Designing a Minibinder Against a Putative Pre-16S rRNA Nuclease

A surface that mixes nonpolar side chains with charged groups poses a chemical problem: a binder must cover the former without stranding the latter away from water or a partner. Here that surface belonged to a putative pre-16S rRNA nuclease from Peptostreptococcaceae, and the binder was a three-helix protein of 65 residues. All structures and outcomes below were computed, and remain plausible predictions that no measurement has verified.

Target sequence: MMEKRILALDVGDRRIGMAMSDLLGWTPQPLYTIHRTKDEEDLGKIVEVIKQYDIGTIVCGLPKNMDGTVGFQGEKTMQFVEQLQQLIPPEIKVVFQDERLSTKSAKQVMHTSGVKKKNKKNMIDTIAAVFILETYLMKK

Starting binder: DSEREERELIFRLARALLRALYFLSPEDFDFEKEMEDIIKNSKFSPEEEKRFKKEAYEYLKKAKQ

Structure prediction before any mutation:
Amino acid sequence: MMEKRILALDVGDRRIGMAMSDLLGWTPQPLYTIHRTKDEEDLGKIVEVIKQYDIGTIVCGLPKNMDGTVGFQGEKTMQFVEQLQQLIPPEIKVVFQDERLSTKSAKQVMHTSGVKKKNKKNMIDTIAAVFILETYLMKK
Amino acid sequence: DSEREERELIFRLARALLRALYFLSPEDFDFEKEMEDIIKNSKFSPEEEKRFKKEAYEYLKKAKQ
Repeated sequence: MMEKRILALDVGDRRIGMAMSDLLGWTPQPLYTIHRTKDEEDLGKIVEVIKQYDIGTIVCGLPKNMDGTVGFQGEKTMQFVEQLQQLIPPEIKVVFQDERLSTKSAKQVMHTSGVKKKNKKNMIDTIAAVFILETYLMKK
Repeated sequence: DSEREERELIFRLARALLRALYFLSPEDFDFEKEMEDIIKNSKFSPEEEKRFKKEAYEYLKKAKQ
């Protein structure tokens, strides 16, 4: 029996980037970006993805200060994800991933891409979610 | 050692980026150009470059939707 898929979230103020693991749990696949309106609507779209792809684990990037404390942005992320947890089965695992260690590497790799030159700015949040998931899979 | 772990992370993120670009916009995807751009800007060694070219191609061809 195949393990359930992993959904990665990059929760921002205006957009939520999403990616999920492939069926074997080896590589991230980009999904799409939610353009945020209201929390209830945003959460509903995420719940639909969770049901559609039979997600068993949610990995959410958590911005932290370099001293390891959770700042204002991280608190907003945690509050949003806590609302999500109330809407999904309790057996779905939710993990917050510290983004401090991967930020330099992610910036280096993103600098290499032609994403901004090709007018593909809408991909940035989805690619960020891919990076969150890849980092999680590497450290798992 | 932490330097080796950081290099491995850069390698994996670069590979994931290449694949994500294909999935998100296959009609605009130029595999050779994107691979060369990533190799150049990630500052891969010749050994890392050889590994990246092989693995990136294999991962792209084996991707499932």

Binder helix 1 lay against two helical stretches of the target, around S105 and E134, and reached target P30 on a strand. Helix 2 met the target near T112, and helix 3 touched target T27. Each candidate was made from, and compared with, the best design so far, called the parent sequence.

1. The first substitution was A16→I, at a helix 1 alanine that rested against target E134. Its predicted effect on binding was strongly negative. No reliable bound arrangement emerged, which suggested that isoleucine was too large for the space.

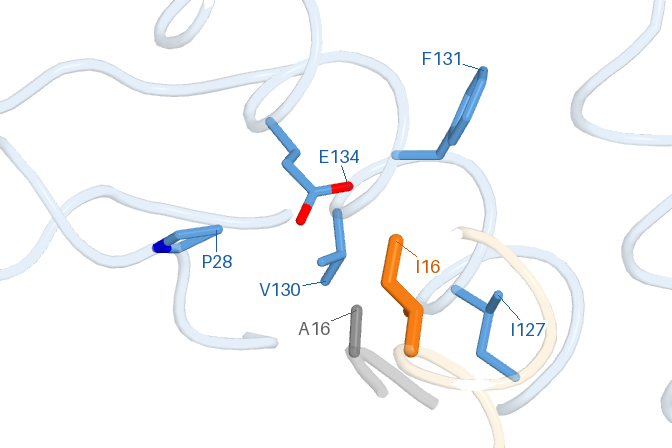
A16→I beside target P28, I127, V130, F131 and E134, with the old side chain in gray, the new one in orange and the target's residues in blue. Each close-up shows one of several predicted models, with close polar atoms joined by dashes; the discussion ignores those that don't recur across predictions.

2. In R15→E + A16→V, both on helix 1, the original arginine formed a salt bridge with target E134 and the alanine lay against the same residue. Once the pair was introduced, the binder was predicted to be neither tighter nor weaker, and the parent sequence stood. E15 had no stable partner, while V16 touched target P28, V130, F131 and E134. Valine apparently fitted where isoleucine had not, although its packing may have offset the loss of the salt bridge.

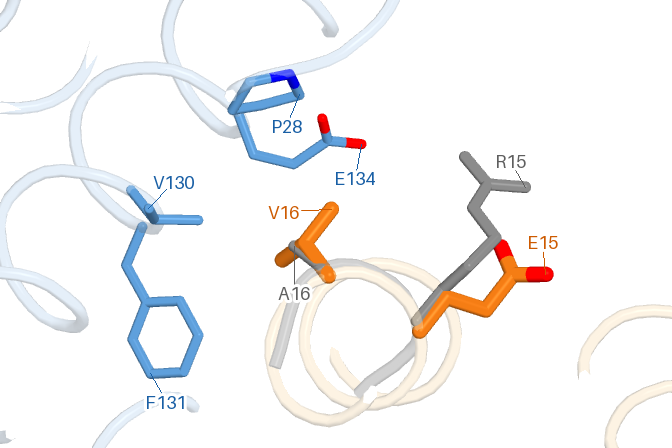
R15→E + A16→V with target P28, V130, F131 and E134.

3. R12→Q + L17→F also altered helix 1, where R12 touched target M138 and formed a salt bridge with E134, and L17 lay against target V109 and I127 as well as F131. Due to these substitutions, the modelled interaction was undermined. F17 added target M110 and S113, but Q12 kept only M138. Losing the charge pair may have outweighed the wider packing, though neither substitution was tested alone.

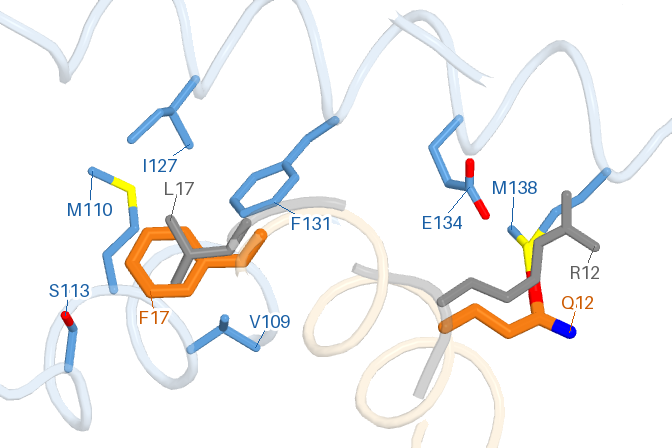
R12→Q + L17→F with target V109, M110, S113, I127, F131, E134 and M138.

4. A20→W replaced a helix 1 alanine that sat against target P30. When binding was computed for this candidate, the result was a large loss relative to the parent sequence. The binder could not be placed with confidence, probably because an indole ring did not fit where a methyl group had been.

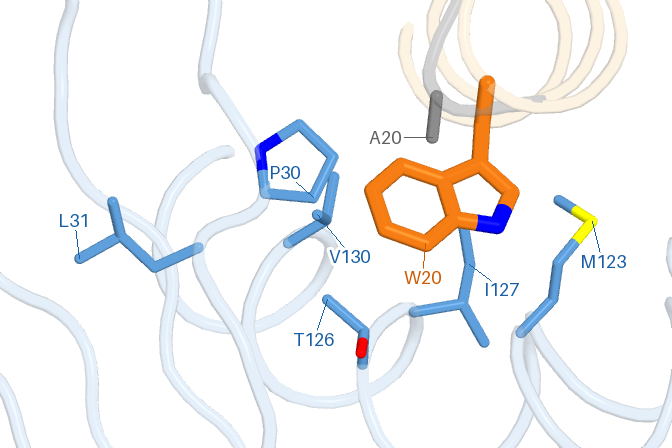
A20→W with target P30, L31, M123, T126, I127 and V130.

5. N41→S shortened a helix 2 residue that leaned on target T112. With it in place, predicted binding rose, and the candidate became the parent sequence. S41 hydrogen-bonded to the backbone of target Q108 and V109 and touched H111 and T112, while binder D37 gained a backbone hydrogen bond to T112. The smaller polar side chain plausibly let helix 2 settle closer.

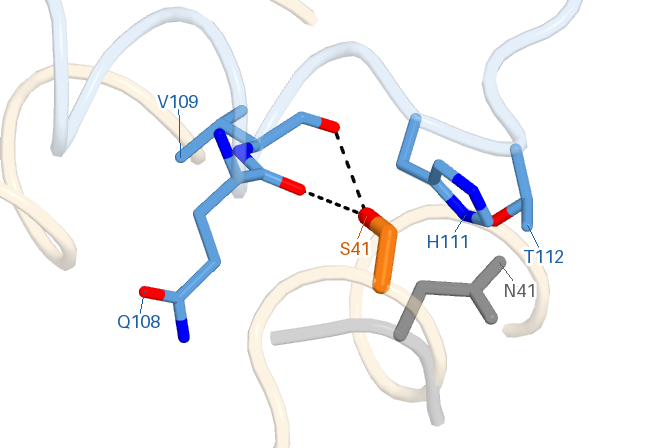
N41→S with target Q108, V109, H111 and T112.

6. A14→I + D37→T changed a helix 1 alanine that grazed target V109 and the helix 2 aspartate with a backbone hydrogen bond to target T112. The predicted effect on binding was negative. I14 packed against V109, but T37 only brushed target T112 and S113, and binder E8 and L9 lost contact with target M138 and T135, respectively. Either the added bulk or the missing hydrogen bond could have been responsible.

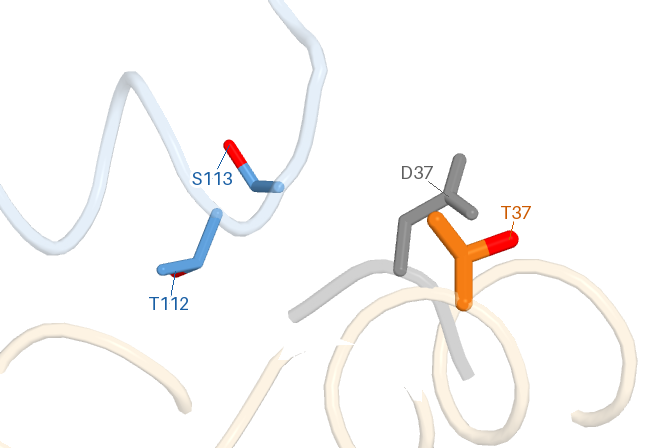
D37→T with target T112 and S113.

7. E6→W + R12→Y exchanged two charged helix 1 residues, which formed salt bridges with target K104 and E134, respectively. Once these were introduced, the design became a weaker binder in the model. W6 lay against target S105, and Y12 against target E134 and M138. Aromatic packing seemed a poor replacement for the salt bridges, though the cost could not be divided between them.

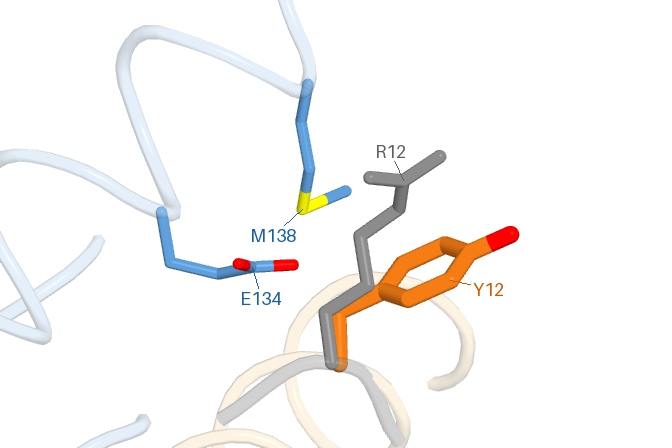
R12→Y with target E134 and M138.

8. S41→P replaced the helix 2 serine that bonded to the backbone of target Q108 and V109 and touched H111 and T112. Due to this substitution, the predicted interaction was weakened. P41 kept only T112, and binder D37 and S42 lost their backbone hydrogen bonds to the target. Proline, which has neither a hydroxyl nor an amide hydrogen, probably disrupted this local network.

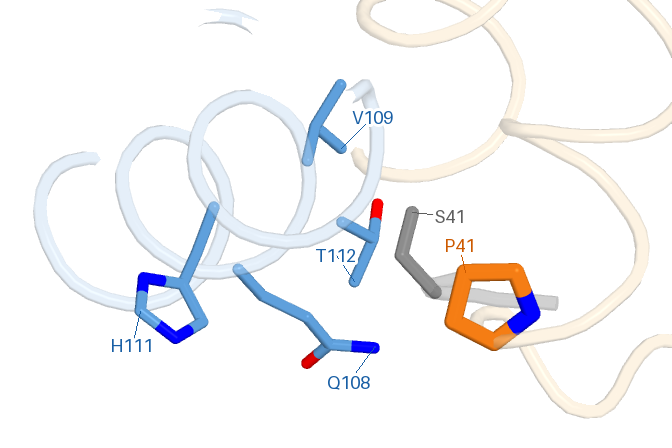
S41→P with target Q108, V109, H111 and T112.

9. Y59→W enlarged a helix 3 ring that by now only skimmed target T27. Binding was again computed, and the result was a gain over the parent sequence, so W59 was carried forward. The tryptophan likewise hardly reached T27, so its own contacts did not explain the gain. An indirect adjustment was possible: binder R19 gained a hydrogen bond to T27, and A20 and F23 met target V130 and Q29, although other contacts lapsed, including the bond from S41 to target Q108.

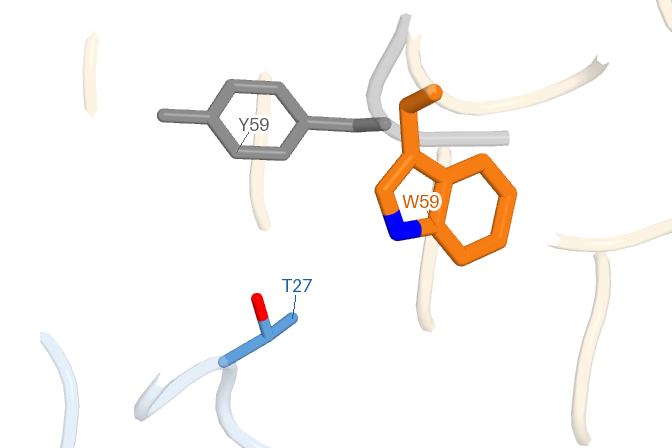
Y59→W with target T27.

10. R12→Y + W59→Y replaced the arginine paired with target E134 and reverted the tryptophan near target T27. With both in place, predicted binding fell sharply. Y12 touched target E134 and M138 without a salt bridge, Y59 rested on T27, and binder R15 also lost its bridge to E134. Leaving that carboxylate without either arginine probably compounded the cost of giving up W59.

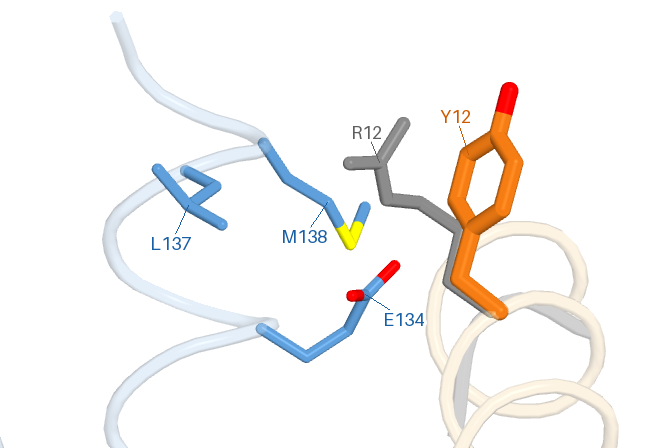
R12→Y with target E134, L137 and M138.

11. A20→E + S42→E involved the helix 1 alanine against target P30 and V130 and a helix 2 serine with a backbone hydrogen bond to target Q108. The modelled effect on binding was strongly negative, and no dependable complex was obtained. A carboxylate in the tight, largely nonpolar space at position 20 was a likely cause, consistent with candidate 4, but E42 may have contributed.

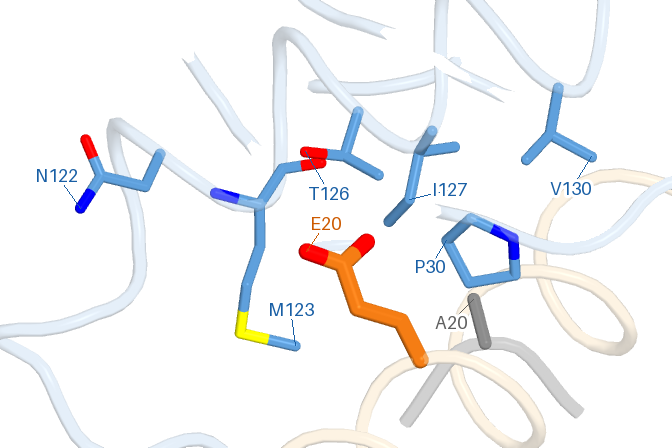
A20→E with target P30, N122, M123, T126, I127 and V130.

12. L13→V shortened a leucine in the middle of helix 1 that nestled among target S105, A106, F131 and E134. Once it was introduced, the design was predicted to be a far weaker binder. No trustworthy placement was found. Valine presumably could not reach as deep, and its β-branched shape is also less suited to a helix.

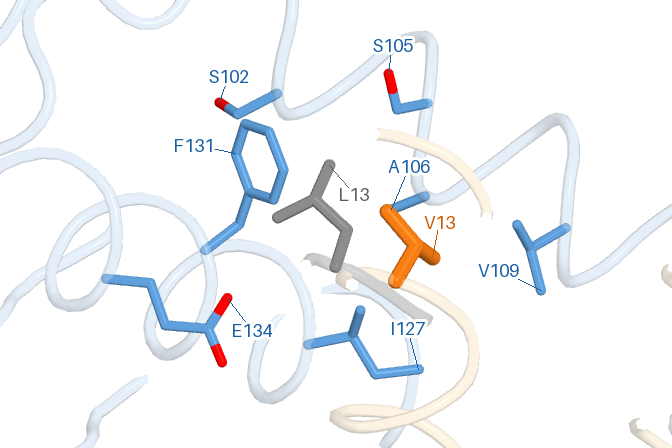
L13→V with target S102, S105, A106, V109, I127, F131 and E134.

13. A14→G + F23→L trimmed two helix 1 residues, the alanine touching target V109 and the phenylalanine lying on target Q29 and P30. Due to the pair, the modelled interaction was reinforced, and both entered the parent sequence. G14 scarcely met V109 and L23 kept only P30, while binder L9 and L24 regained target T135 and T126. Less bulk may have seated the helix better, but neither substitution could be credited alone.

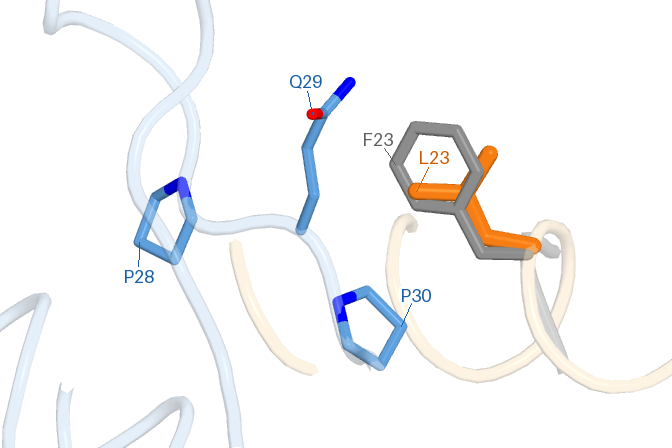
F23→L with target P28, Q29 and P30.

14. E8→L removed a charge from a helix 1 position that touched target M138. Computed binding for this candidate showed parity with the parent sequence, which was retained. L8 touched the same methionine, suggesting that either side chain could supply this contact.

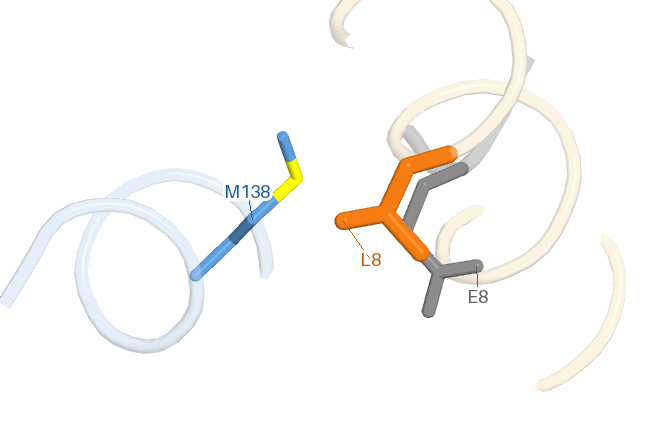
E8→L with target M138.

15. R12→W changed only the arginine that lay against target M138 and formed a salt bridge with E134. With tryptophan in place, predicted binding fell steeply. W12 still touched both residues, but the bridge was gone, and binder E8, L9 and L24 lost contacts. Together with the glutamine and tyrosine candidates, this pointed to a need for the positive charge, with ring bulk perhaps adding to the cost.

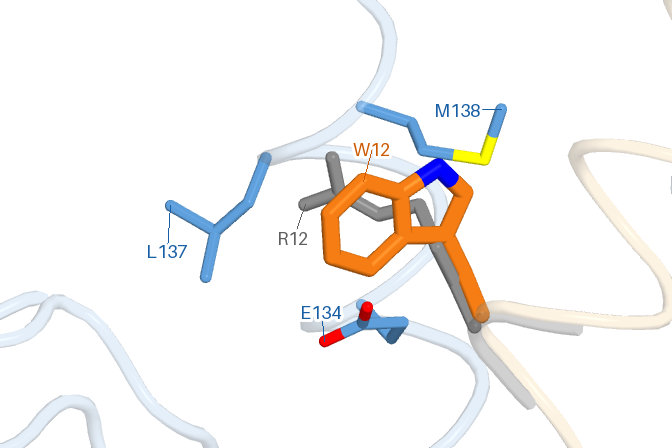
R12→W with target E134, L137 and M138.

16. R4→A truncated an arginine near the start of helix 1 that had no lasting contact with the target. The predicted effect on binding was neutral, and the substitution was not kept. A4 found no partner either, as expected for a position outside the interface.

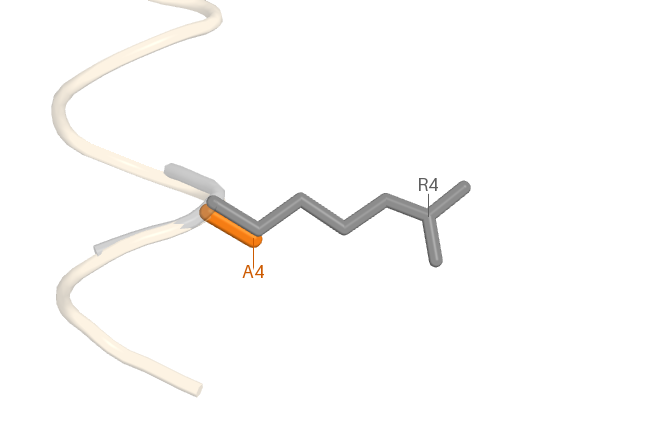
R4→A, with no target residue near enough to be drawn.

The best design was candidate 13, which carried A14→G + F23→L + N41→S + Y59→W. It was predicted to bind far better than the starting binder, with a confidently modelled interface.

Final binder: DSEREERELIFRLGRALLRALYLLSPEDFDFEKEMEDIIKSSKFSPEEEKRFKKEAYEWLKKAKQ

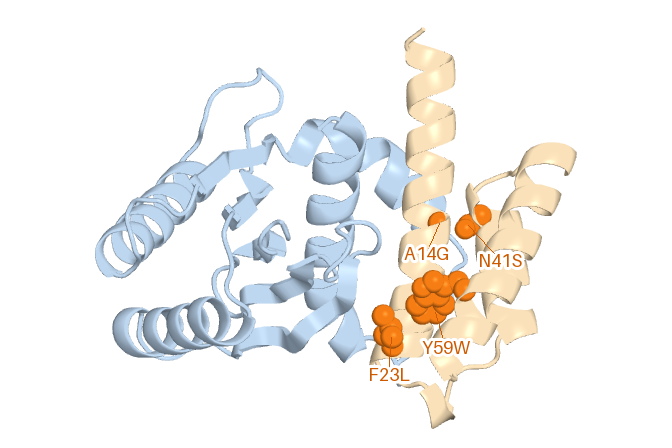
The whole final complex, with the target in pale blue, the binder in pale orange and the side chains that differ from the start as orange spheres.

The predictions favored an interface carried by binder helix 1, with leucine at 13 reaching target A106 and F131, nonpolar L17 beside it, and arginine at 12 paired with target E134. They favored small residues where the helix ran close to the target: alanine, or possibly valine, at 16 and alanine at 20. Glycine at 14 and leucine at 23 were favored as a pair. Elsewhere they preferred serine at 41, hydrogen-bonded to the target backbone, and tryptophan at 59, for reasons that remained unclear. Positions 4 and 8 tolerated the substitutions tried. The changes to avoid, according to the model, were large side chains at 16 or 20, valine at 13, proline at 41, an uncharged residue at 12 and probably a negative charge at 20.